# Interface mutations in a minibinder against a BUD32 kinase homolog

The target was the probable serine/threonine-protein kinase BUD32 homolog from Archaeoglobus fulgidus.

Target sequence: MKVYLGGEAEVKILENVVVKTRIPKRYRIKELDRELRLRRTKMEAKIISAARRAGVPTPIVLDVEEDTIVMERIYGEAVKDVMSKDVSREVGRMAAKLHRAGIIHGDITPMNLILSNSRIYFVDFGLAFFDNKVEPMGVDVHVYFESLKASFENWERLRDAFIEGYLAEGGSEEVIERAKEIEERGRYVERVSMG

Starting minibinder: LNLTPEERKEVIKEMLTPEGVKQQQELDRLVELYRRYKKEGDEEAGRLFEFYLKGFKEGLKKMPEKVREVMQDELRKGMEEVD

All structures and effects were computed rather than measured, with each effect resting on a score for the modelled interface.

## Helix 1 and scattered sites on helices 2 and 3

L16H, in binder helix 1, was predicted to weaken binding greatly relative to the starting design. The leucine had lain against target L32, E35, L36 and R39. Histidine kept the contacts with R39 and hydrogen-bonded to E35, but lost both target leucines. The new polar bond was probably a poor exchange for that hydrophobic packing.

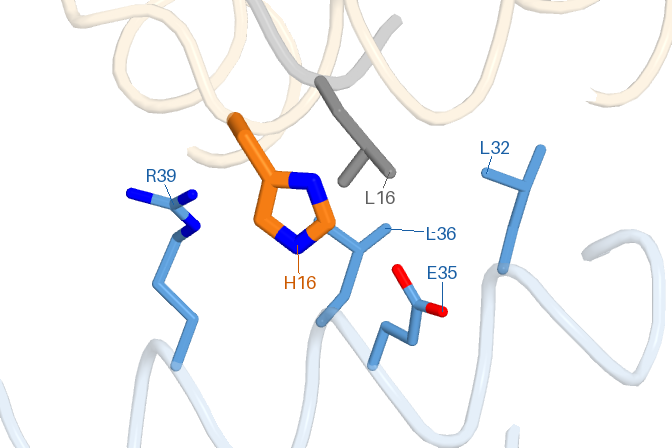
L16H beside target L32, E35, L36 and R39, with the old side chain in gray, the new one in orange and target residues in blue. Each close-up shows one of several predicted models, with close polar atoms joined by dashes; the text counts only contacts that most of the models share.

With E50R in helix 3, predicted affinity was slightly lower. The glutamate had only grazed target V189, and arginine found no lasting partner. The cost may have been indirect, since the salt bridge from binder R36 to target D107 and the contact of binder V21 with target L36 both disappeared.

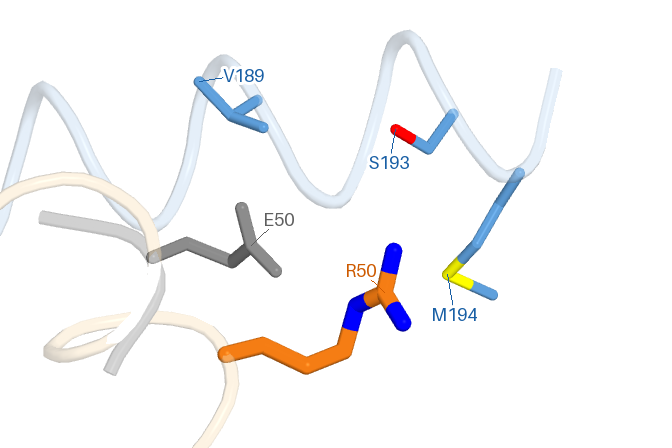
E50R with target V189, S193 and M194.

A variant combining R8K, R29F and E50R, in helices 1, 2 and 3 respectively, was inferior by the score. K8 retained the salt bridge to target E31 and touched I29, F29 met target V139, and R50 formed a backbone hydrogen bond with target Y188. The binder also moved on the target, and the decline could not be assigned to any one mutation.

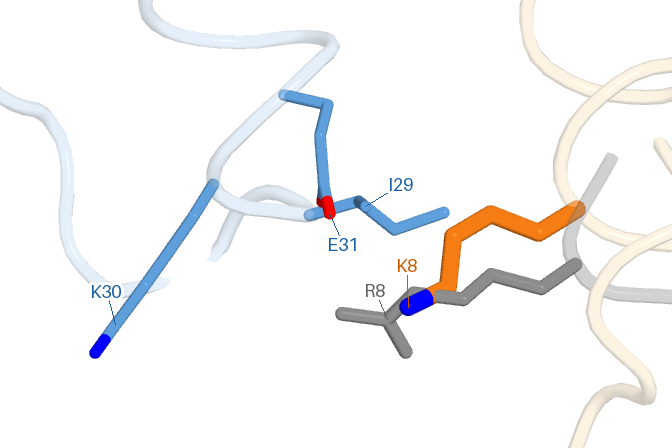
R8K with target I29, K30 and E31.

P18E, in helix 2, was expected to hurt slightly. Neither residue engaged the target consistently, so local contacts did not explain the result, although binder D28 lost its salt bridge to target R40.

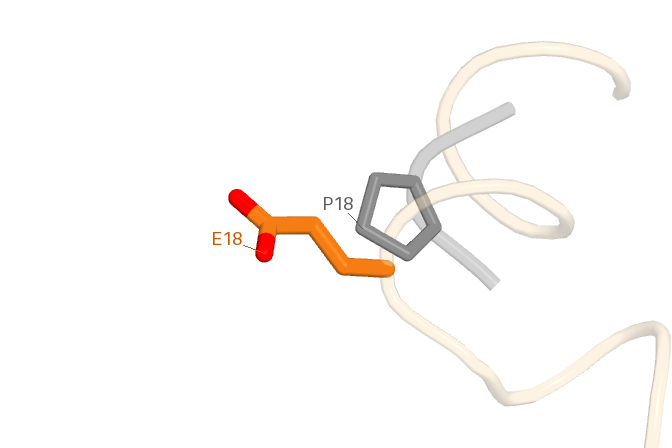
P18E, with no target residue near enough to be drawn.

R8W, in helix 1, was predicted to weaken binding. Tryptophan gave up the salt bridge to target E31 and rested on I29, while binder I12 lost I29 and binder L16 lost its packing against target E35 and R39. The bulky ring may have disturbed the seating of the rest of the helix.

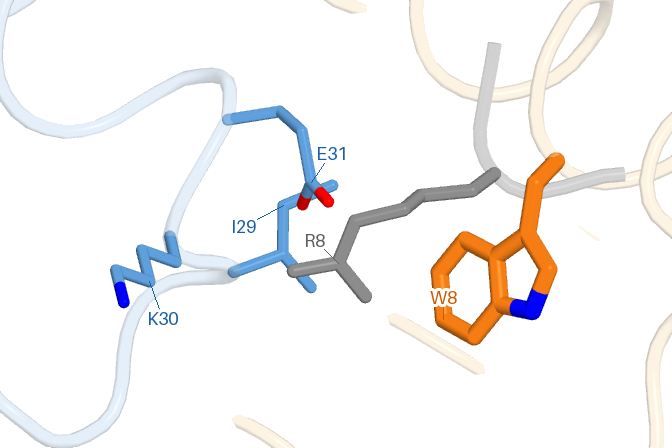
R8W with target I29, K30 and E31.

The helix 3 mutation E50Q left predicted affinity about the same. The faint contact with target V189 vanished and glutamine made no replacement, suggesting that the acid at this position contributed little. The starting design remained the running best.

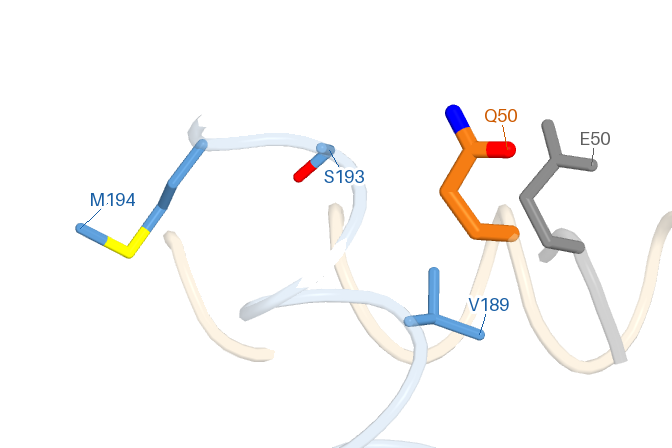
E50Q with target V189, S193 and M194.

## Helix 2 and its neighbours

V21E, in helix 2, was neutral by the score. Glutamate preserved the valine's contact with target L36 and added packing and a salt bridge with R39. Its methylene groups apparently stood in for valine, while the ion pair may only have repaid the cost of stripping water from the charges.

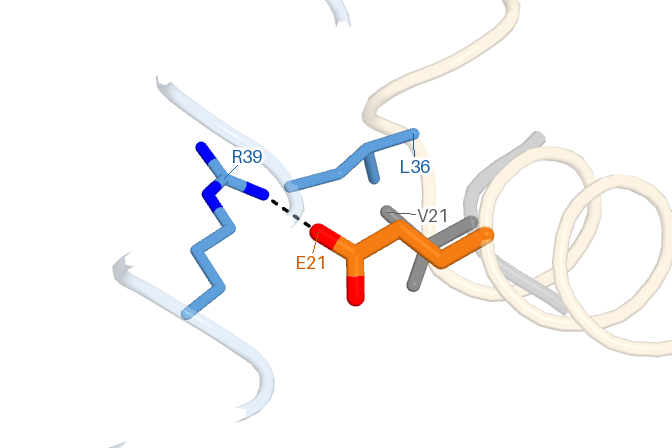
V21E with target L36 and R39.

Shortening a helix 2 amide with Q25N had no appreciable effect on predicted binding. Glutamine had skimmed target R40, A128 and F129, whereas asparagine hydrogen-bonded to R40. That arginine already had partners in binder Q24 and D28, so another may have added little.

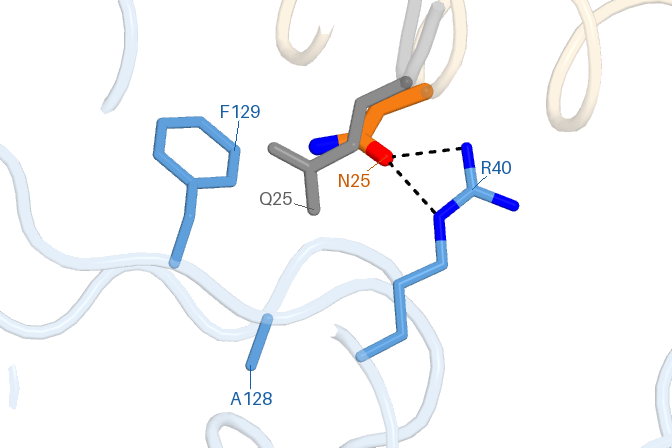
Q25N with target R40, A128 and F129.

M15I in helix 1, together with L27I and K38Y in helix 2, scored level with the running best. I15 still lay against target L32, I27 made looser contact with target Y27, and Y38 lost the lysine's marginal contact with target M194. The two isoleucines conserved hydrophobic character, which probably helped make the set tolerable.

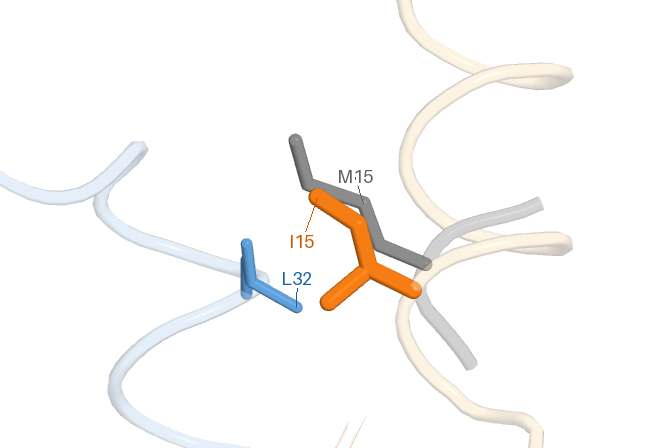
M15I with target L32.

R35S, also in helix 2, was expected neither to help nor to hurt. Arginine had only brushed target G7, and serine made no persistent contact, so the long, charged side chain appeared dispensable.

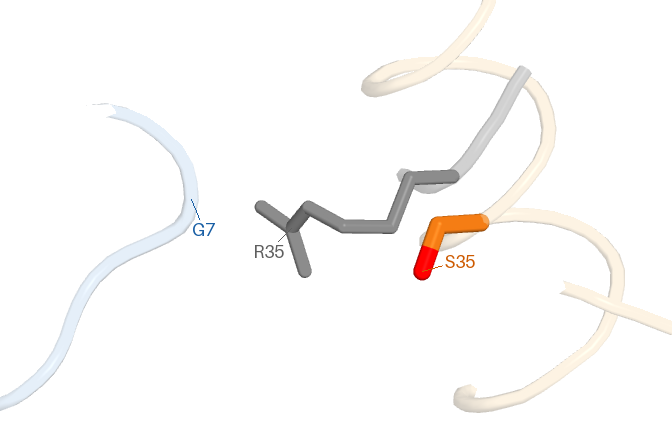
R35S with target G7.

## The target-facing sides of helices 3 and 4

Predicted affinity was essentially unchanged by F49M in helix 3. The phenyl ring had rested against M194, near the target's C terminus, and methionine did not maintain that contact. Packing against this end of the chain seemed to be worth little, and the starting design was still the running best.

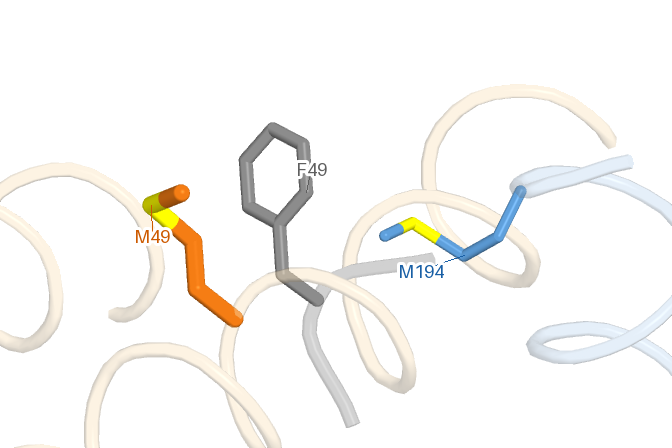
F49M with target M194.

E44G, in helix 3, was predicted to strengthen binding, and this variant became the running best. The glutamate had pressed against target E146, placing two negative charges together. With glycine there, binder L48 reached E146, and binder R29 gained contact with target L127 and a hydrogen bond to the backbone of G106. Relief of the repulsion probably outweighed the usual cost of glycine in a helix.

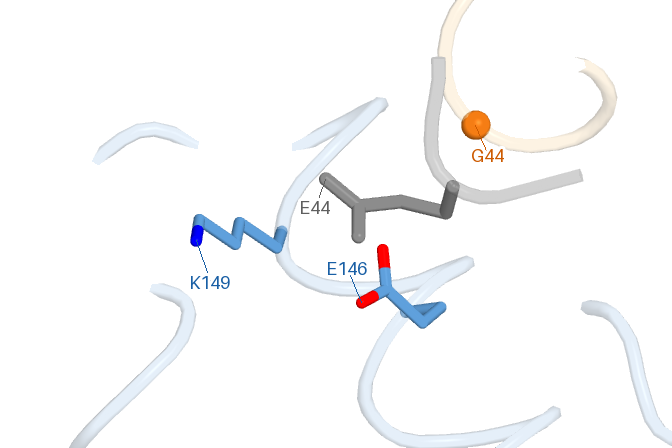
E44G with target E146 and K149.

On the E44G background, E74M in helix 4 made no clear difference to the score and was not retained. Methionine kept the contacts with target Y27 and R28 and extended to I29. Losses elsewhere, including the hydrogen bond from binder Q24 to target R28, may have offset the added packing.

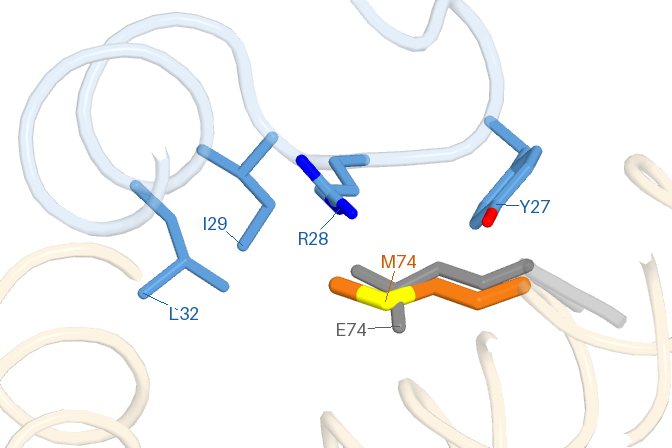
E74M with target Y27, R28, I29 and L32.

L48Y, in helix 3, lowered predicted affinity. Leucine had fitted against target V143 and E146. Tyrosine touched target G106, D107, V139, D140 and V143, hydrogen-bonding to D140 and the D107 backbone. However, the binder settled in a different position, and its L16 lost target E35 and L36. The larger side chain seemed to gain local contacts at the expense of the fit along helix 1.

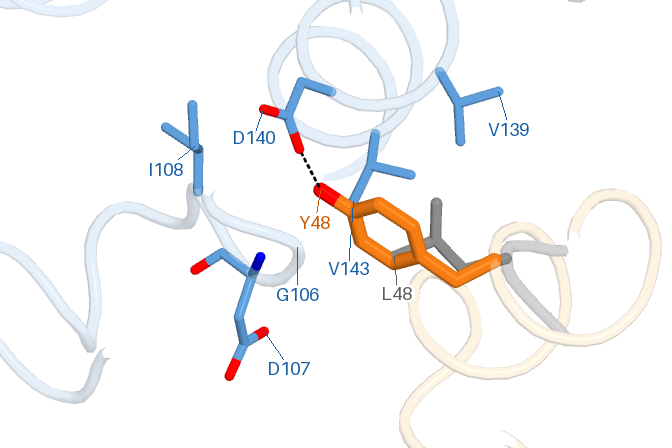
L48Y, with the old binder superimposed on the new pose, among target G106, D107, I108, V139, D140 and V143.

## Sites facing target I29 to L32 and the V139 helix

The charge reversal R8E in helix 1 was slightly superior by the score and joined E44G in the running best. Glutamate lost the salt bridge to target E31 and lay against I29. Tryptophan had made the same exchange, but glutamate did so without costing I12 or L16 any contacts. This suggested that the salt bridge was dispensable, although the contacts did not explain the small gain itself.

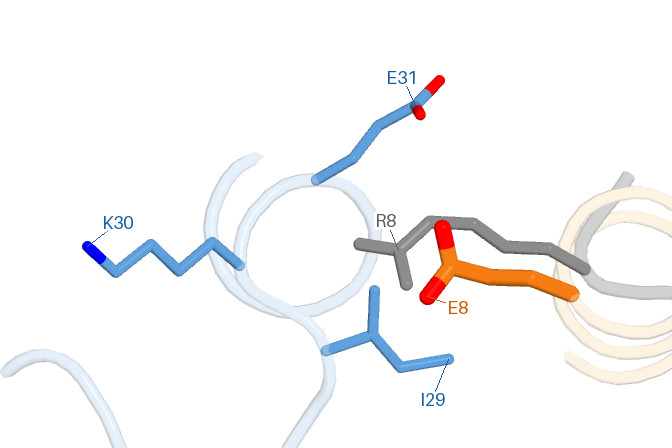
R8E with target I29, K30 and E31.

Together, M15S, E32L and Y52F, in helices 1, 2 and 3 respectively, were expected to help slightly, and all three were carried forward. S15 still touched target L32, and F52 kept the tyrosine's contacts with target V139 and V143. Binder position 32 stayed peripheral, grazing target E8 and L127 in place of G7 and E8. Removing an acid near target E8 or a hydroxyl near the valines could have contributed, but no mutation was tested alone.

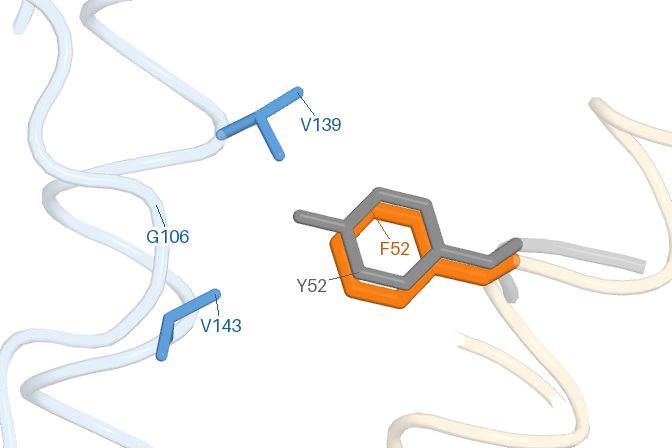
Y52F with target G106, V139 and V143.

A variant with E50R and F52Y in helix 3 and D83E at the C terminus matched the running best in predicted affinity and was not kept. R50, at a previously unengaged position, formed a salt bridge with target E190. Y52 met the same two valines as phenylalanine, and position 83 stayed out of the interface. Either ring appeared acceptable at position 52, though opposing effects could have cancelled.

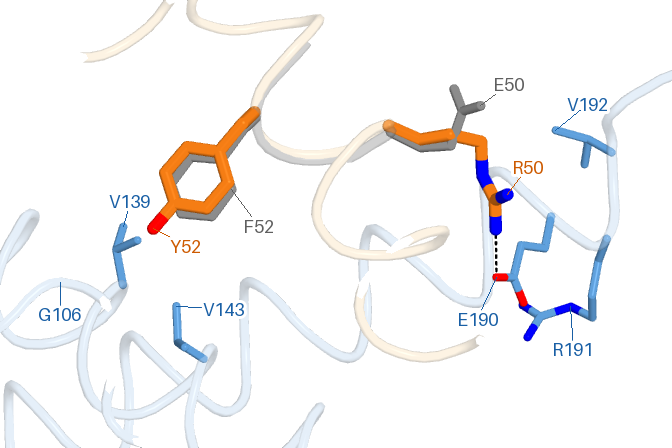
F52Y and E50R with target G106, V139, V143, E190, R191 and V192.

Combining E8R in helix 1 with E74Q and R76K in helix 4 left predicted binding about the same, and the running best stood. R8 regained the salt bridge to target E31 while keeping I29, Q74 lay against target Y27 and R28 as glutamate had, and position 76 had no lasting partner before or after. Binder L16 lost its contacts with target R39, which may have countered any benefit.

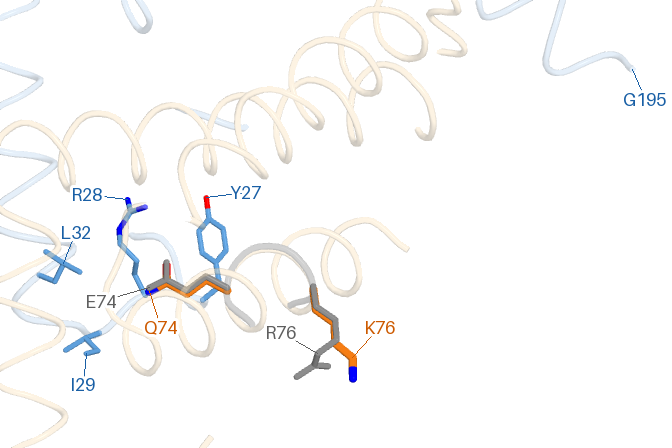
E74Q and R76K with target Y27, R28, I29, L32 and G195.

## The interface as a whole

The best design overall carried R8E, M15S, E32L, E44G and Y52F. Its predicted affinity was far higher than that of the starting design, and its interface was modelled with confidence.

Final sequence: LNLTPEEEKEVIKESLTPEGVKQQQELDRLVLLYRRYKKEGDEGAGRLFEFFLKGFKEGLKKMPEKVREVMQDELRKGMEEVD

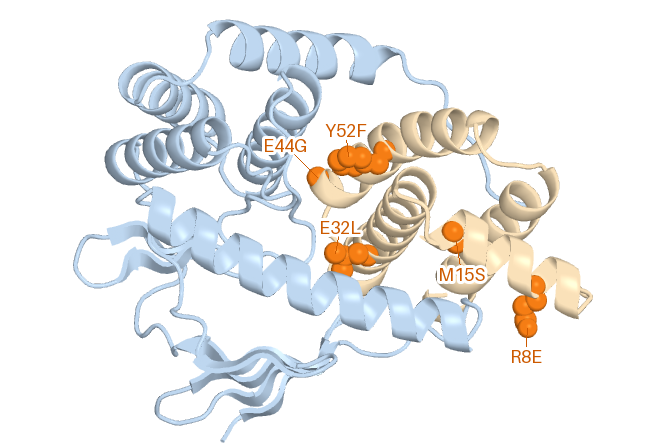
The final complex, with the target in pale blue, the binder in pale orange and side chains that differ from the start as orange spheres.

The predictions favored hydrophobic coverage of two target patches. On the patch formed by target I29, L32 and L36, they favored aliphatic packing from binder I12, L16 and V21, with the strongest evidence for leucine at position 16. Position 21 also accepted glutamate, and nearby position 15 tolerated isoleucine or serine within combined variants. On the patch around target V139 and V143, they preferred leucine to tyrosine at binder position 48, alongside aromatic rings at 51 and 52.

Polar contacts from helix 2 linked these patches in the model. Binder Q24, Q25 and D28 engaged target R28 and R40 between them, binder R29 bonded to the target G106 backbone, and binder R36 paired with target D107. Binder L27, V31, E74 and K77 surrounded target Y27. Several interface residues, including I12, Q24, D28, R36 and F51, were never varied, so their roles were inferred from structure alone.

The predictions also favored glycine over an acid at binder position 44, beside target E146, and slightly preferred glutamate at position 8. They disfavored polar histidine at 16 and large rings at 8 or 48. Additional hydrogen bonds and salt bridges brought no reliable predicted gain, and preserving the existing hydrophobic fit while avoiding charge repulsion near target E146 appeared to matter more.